The site on this target, an Hpt domain-containing protein from Bacteroidota, posed a problem of mixed chemistry: a largely helical surface where greasy side chains lay among many acidic ones. A binder had to cover the former without stranding the latter away from water or a partner. All structures and effects on binding described here came from computation, not experiment.

Target sequence: MEINYKLYRIREMAEGDEDFVKELVSAFLQEIPEDMFHLKEAVLEFNNTQIKYYAHKMKPTIDLFETGLLEDIIELEKMGNSTGNNSEIQTIFLKVITQLELVIAEMKLDFNIA

The starting design, a 76-residue minibinder: MEEEREILEEMEEQLRAAVKRLRGEGGSVREIAKAAFSVVRRFIRRFKNIDKPLAFRILAEVLWEIREEAEEEEEQ

The two are predicted to dock like this:
């Protein structure tokens, strides 16, 4: 059951090609964990340039799968343009990572992917 | 590798050309998005060794741009 992400738009655009939908989900599961790791490194190092880069990189995919994080990832990207706000960055980062971990776990269950 | 990069470059060129053509013909955001999916699906099915995560990231970026452009037009 699609609790933490939605596939309505993806299925419509794929015109009923469920094998293609599964390939798209598999690609999410391959790429997003790496992006999360790099974003975490950037946050831990207070590297605002890299925080902006990875938030920007993840944004289209986060939107496509309707994860509920679009506003959060946009805010994180904007915070990469400023200095001295590390506590807010860490708070939003934790929210993004926590939700993405739920998305990943649900996708693996829904599509029987290890 | 270099062959995989050339395939992805060709895919992106065809993807963006399809978007541009359909926008010029008055295609809806929905029709343009379906065409974008179709291009990427054809390449993934034709080229077994294509970097699928990168192909799908390119697709997501183009879909994002289509939506942004449509929203700007509605505001004007």
């Amino acid at each position: 059951m699609e609790i933490n992400y939605k596939l309505y738009r993806i299925r419509e655009m794929a015109e009923g090609d469920e094998d293609f939908v599964k390939e798209l989900v598999s690609a999410f599961l391959q790429e997003i964990p790496e992006d999360m790791f790099h974003l975490k490194e950037a946050v831990l190092e207070f590297n605002n340039t890299q925080i902006k880069y990875y938030a920007h990189k993840m944004k289209p995919t986060i939107d496509l799968f309707e994860t509920g994080l679009l506003e959060d990832i946009i805010e994180l990207e904007k915070m990469g343009n400023s200095t001295g706000n590390n506590s807010e960055i860490q708070t939003i980062f934790l929210k993004v990572i926590t939700q993405l971990e739920l998305v990943i776990a649900e996708m693996k269950l829904d599509f029987n992917i290890a | 590798m270099e062959e995989e990069r050339e395939i992805l470059e060709e895919m992106e060129e065809q993807l963006r050309a399809a978007v541009k053509r359909l926008r010029g013909e008055g295609g809806s955001v929905r029709e343009i998005a379906k065409a974008a999916f179709s291009v990427v699906r054809r390449f993934i099915r034709r080229f077994k060794n294509i970097d699928k995560p990168l192909a799908f990231r390119i697709l997501a970026e183009v879909l994002w741009e289509i939506r942004e452009e449509a929203e700007e037009e509605e505001e004007q």

It met the target with its second and third helices. Each variant was built on, and compared with, the best design so far, called the working design. Residues belong to the binder unless marked as the target's.

## Variant 1: positions 40 and 60

Following V40->P and A60->K, the binder was predicted to bind more weakly. In helix 3, A60 had rested on target P60; the lysine instead reached target T61 and L64 and formed a salt bridge with target E31. Proline lost valine's marginal contact with target F20 and, lacking a backbone NH, may have strained helix 2. Neither mutation was kept.

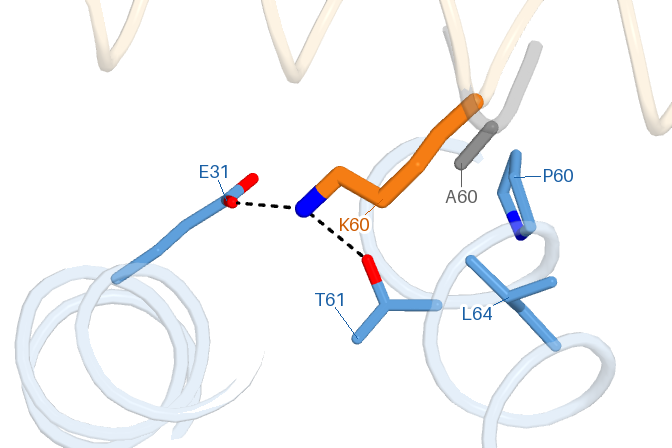
A60->K beside target E31, P60, T61 and L64, with the old side chain gray, the new one orange and target residues blue. Dashes in these pictures mark polar contacts in a single prediction; the text counts only contacts that most of the models share.

## Variant 2: positions 33, 37, 40 and 57

Together, A33->L, F37->L, V40->L and R57->F were computed to be highly unfavorable for binding. F37, in helix 2, had spanned target I10, M13, A14, F20 and L24, whereas leucine reached only M13 and F20. F57 gave up arginine's salt bridge with target E31. L33 stayed on target M13 and L40 settled against target F20, apparently too little compensation.

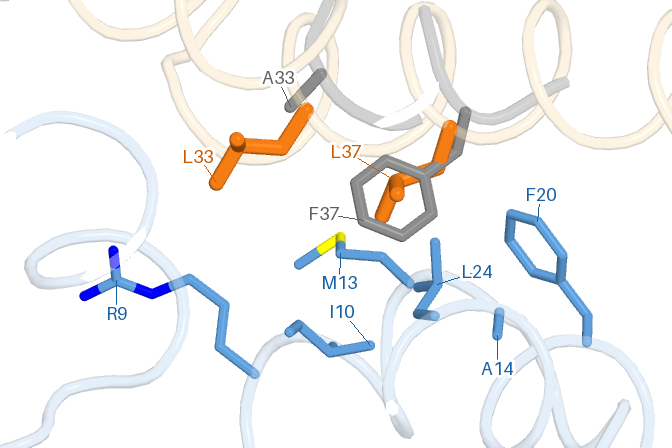
F37->L and A33->L near target I10, M13, A14, F20 and L24.

## Variant 3: positions 13 and 30

Carrying E13->A and R30->F, the binder was expected to bind about as well as the working design. Position 13, in helix 1, made no lasting target contact either way. F30 traded a salt bridge with target E12 for packing against target E12 and M13, seemingly an even exchange. The working design stayed unchanged.

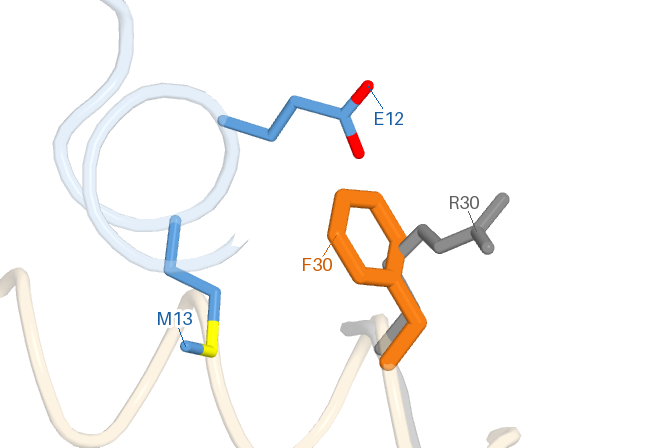
R30->F beside target E12 and M13.

## Variant 4: positions 33 and 37

In predicted binding, the variant with A33->I and F37->M was severely impaired. I33 touched target M13, as alanine had. Methionine retained target M13, A14 and F20 but lost I10 and L24, suggesting that a flexible chain filled this hydrophobic patch less well than a flat ring.

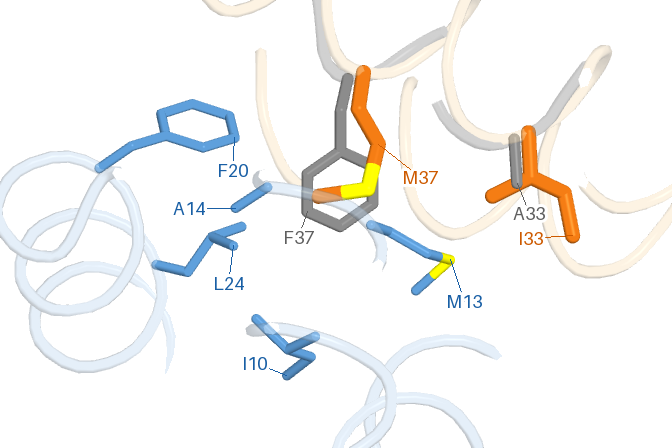
F37->M and A33->I near target I10, M13, A14, F20 and L24.

## Variant 5: positions 41 and 45

The computed effect of R41->I with R45->V was strongly unfavorable. Both helix 2 arginines had paired with target D17. R41 had also hydrogen-bonded to the backbone of target A14 and lain against target F20, while R45 reached target E23. Short hydrocarbon side chains could supply none of those polar bonds, although the variant's placement was too uncertain to assign new contacts.

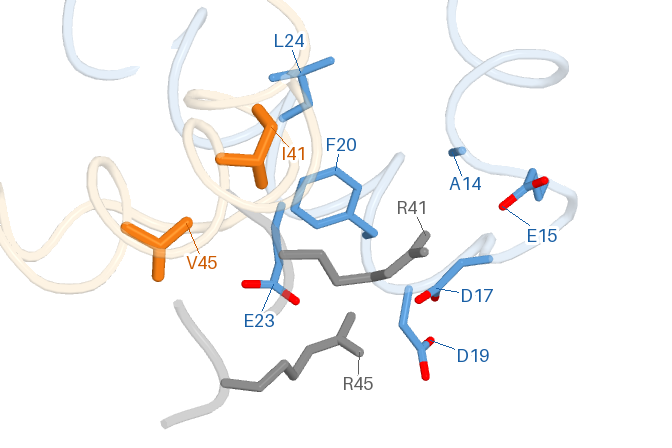
R41->I and R45->V, laid onto the earlier design's pose, near target A14, D17, F20 and E23.

## Variant 6: positions 44 and 60

Introduced together, I44->M and A60->I were a predicted improvement for binding. I44 had only grazed the target, but the longer methionine packed against target F20, as V40 and L59 now did too. I60 extended alanine's contact with target P60 to T61 and L64. Fuller nonpolar packing plausibly outweighed the loss of R45's salt bridge with target E23, though neither mutation was tested alone. This became the working design.

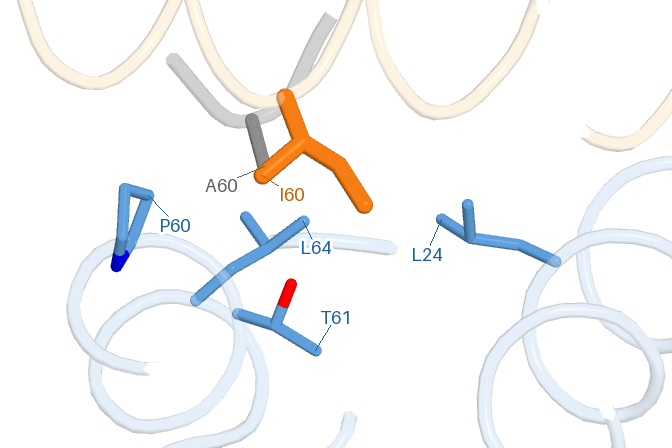
A60->I among target L24, P60, T61 and L64.

## Variant 7: positions 37 and 56

After F37->W and F56->I, modelled binding was weaker. Tryptophan touched the same target residues as phenylalanine, so its contacts offered no explanation. In helix 3, I56 kept target E23, L24 and A27 but lost target F20, as did nearby L59. Either mutation could have been responsible.

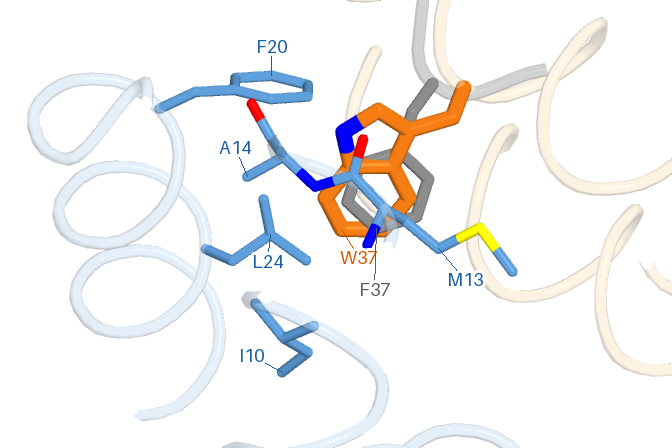
F37->W against target I10, M13, A14, F20 and L24.

## Variant 8: positions 52, 53, 59 and 64

The combination of K52->R, P53->R, L59->D and W64->F was predicted to be very unfavorable for binding. R52 preserved the salt bridge with target E23, R53 added others with target E31 and E34, and F64 retained tryptophan's partners, target K59, P60, D63 and L70. D59, however, largely withdrew from target F20. Placing a carboxylate beside that hydrophobic ring was a likely cost, and the smaller ring at 64 may have added to it.

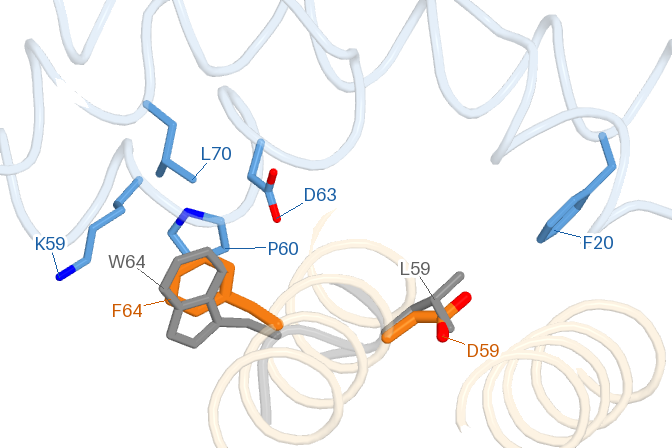
W64->F and L59->D with target F20, K59, P60, D63 and L70.

## Variant 9: positions 34 and 37

With K34->S and F37->W, the binder was expected to be far weaker than the working design. The long K34 side chain had lain along target E12, M13 and E15; serine scarcely reached M13 and E15. W37 missed target A14 this time, and L59 and L63 lost their packing. A bulkier ring may have pushed the helices off their seat.

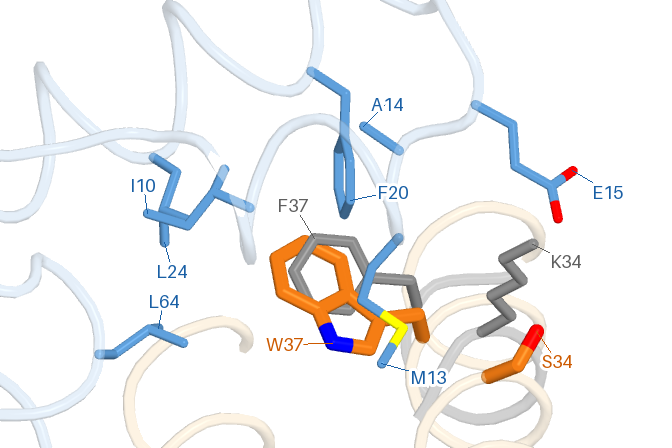
F37->W and K34->S near target M13, A14, E15, F20 and L24.

## Variant 10: positions 37, 52, 57 and 63

Predicted binding was greatly impaired by F37->W, K52->I, R57->M and L63->F. The binder adopted a different pose: W37 shifted toward target E23 and A27, and F63 lay on target R9, E12 and M13, whereas leucine had touched target L64. I52 and M57 found packing partners but could not replace the salt bridges with target E23 and E31, which may have helped hold the earlier alignment.

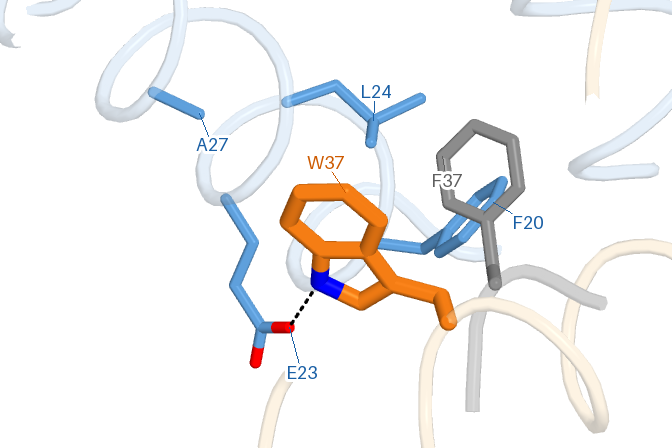
F37->W, with the old binder laid onto the new pose, near target F20, E23, L24 and A27.

## Variant 11: positions 30, 56, 62 and 67

For R30->F, F56->I, V62->L and R67->K, the computed effect on binding was favorable. F30 again covered target E12 and M13, I56 again gave up target F20, L62 stayed clear of the target, and K67 preserved arginine's salt bridge with target D63. These contacts did not explain the gain. Because F56->I also appeared here, tryptophan became the likelier liability in variant 7. All four mutations entered the working design.

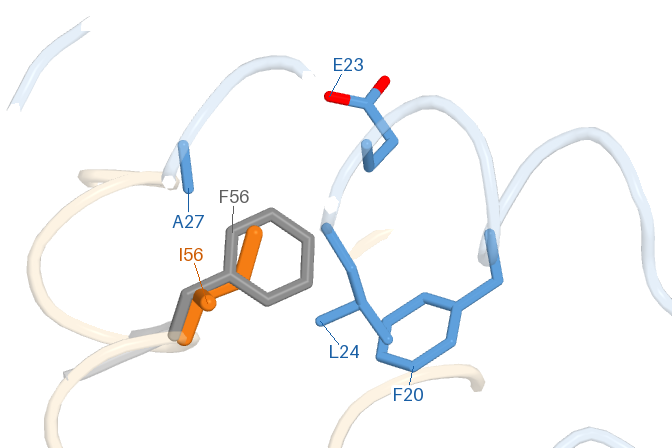
F56->I beside target F20, E23, L24 and A27.

## Variant 12: positions 53 and 63

Introduced into this binder, P53->H and L63->A were predicted to be neutral for binding. Proline, early in helix 3, had only brushed target Q30 and E31; histidine packed against Q30 and hydrogen-bonded to it. A63 lost leucine's contact with target L64. The effects may have cancelled or both been small, and neither mutation was kept.

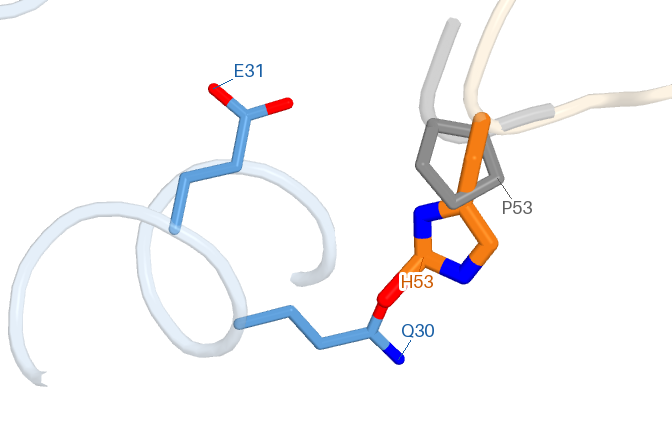
P53->H beside target Q30 and E31.

## Variant 13: positions 36 and 53

Following A36->I and P53->H, the binder was expected to bind about as strongly as before. Neither residue at 36 engaged the target. H53 again hydrogen-bonded to target Q30 and also touched target A27. Such a bond at the rim may gain little, since water can serve as an alternative partner.

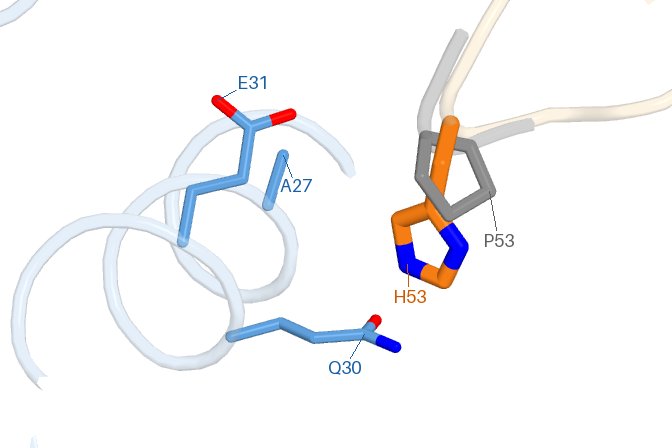
P53->H near target A27, Q30 and E31.

## Variant 14: positions 21 and 53

R21->K with P53->H was neutral for modelled binding. Position 21 kept its positive charge and remained outside the interface, in helix 1. H53 packed against target Q30 without the hydrogen bond, further suggesting that this bond mattered little.

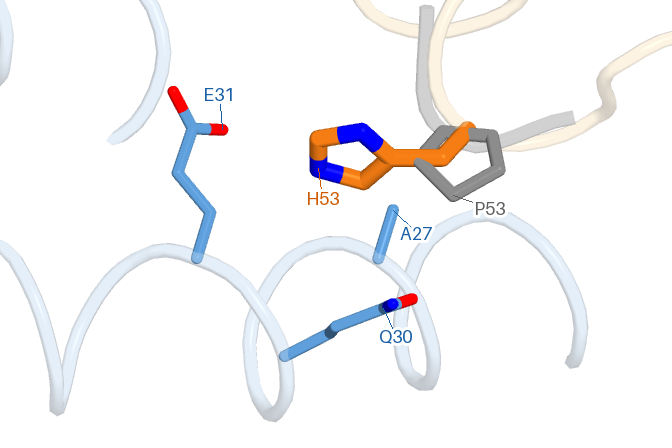
P53->H with target A27, Q30 and E31.

## Variant 15: positions 33 and 54

Carrying A33->Q and L54->K, the binder was predicted to be much like the working design in strength. Glutamine touched target M13 just as alanine had, and position 54 made no persistent target contact. Position 33 seemed to have room for a longer polar side chain, without profiting from it. Neither mutation was kept.

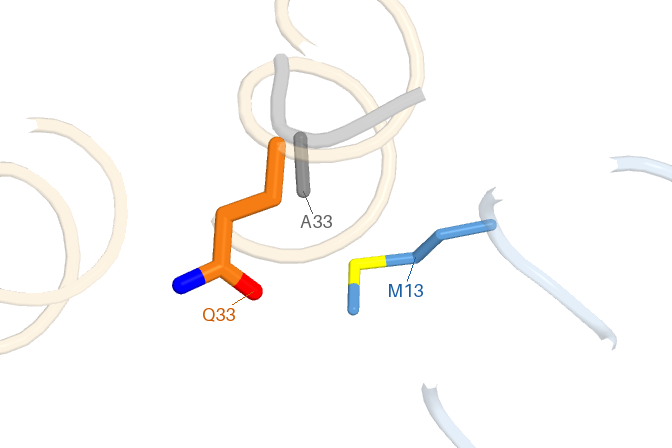
A33->Q beside target M13.

## Variant 16: positions 37 and 41

Computed binding was badly impaired in the variant with F37->L and R41->Y. Leucine again fell short of target L24. Tyrosine packed against target D17 and F20 and hydrogen-bonded to D17, but lost arginine's salt bridge and its bond to the backbone of target A14. Thinner packing and the missing charge could both have contributed.

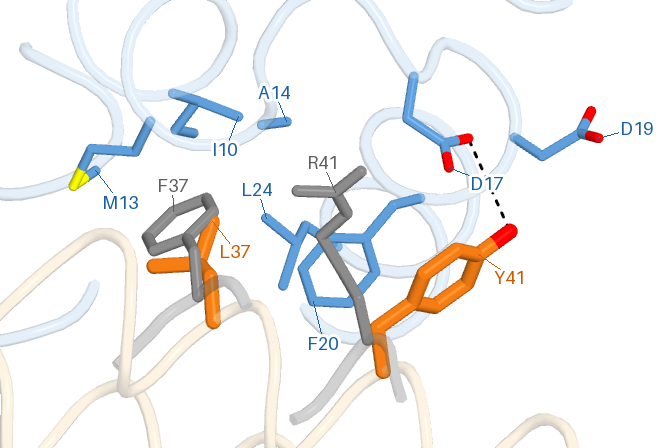
R41->Y and F37->L near target M13, A14, D17, F20 and L24.

## The resulting design and its site

The best design was variant 11, carrying R30->F, I44->M, F56->I, A60->I, V62->L and R67->K. It was predicted to bind far better than the start, with a confidently modelled interface.

Its sequence: MEEEREILEEMEEQLRAAVKRLRGEGGSVFEIAKAAFSVVRRFMRRFKNIDKPLAIRILIELLWEIKEEAEEEEEQ

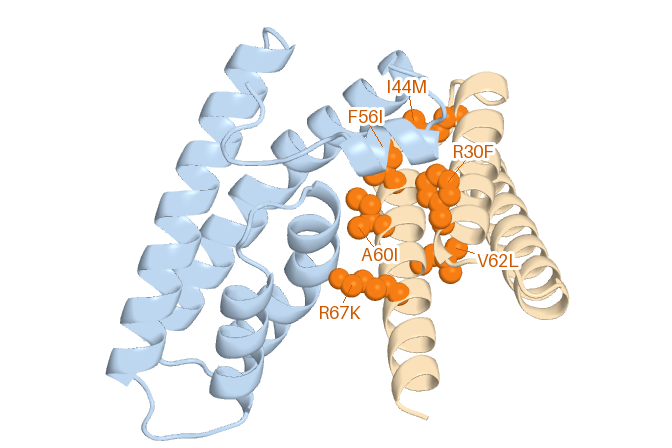
The whole final complex, with the target pale blue, the binder pale orange and side chains that differ from the start as orange spheres.

The predictions favored a hydrophobic center, with F37 on target M13, A14, F20 and L24. Every variant with leucine, methionine or tryptophan there fared worse, though always alongside other mutations. Around it, the preferred design used nonpolar side chains: V40, M44 and L59 on target F20, I56 on target L24 and A27, I60 on target P60, T61 and L64, and W64 across target K59, P60, D63 and L70.

At the acidic border, the predictions favored long, positive side chains: R41 and R45 for target D17, K52 for target E23, R57 for target E31 and K67 for target D63, with K34 lying along target E15. Positions 30, 33 and 53 appeared more forgiving. The changes to avoid, as far as combined mutations could show, were replacing F37, removing the charges at 34, 41, 45, 52 or 57, putting an acid beside target F20, and placing proline within helix 2.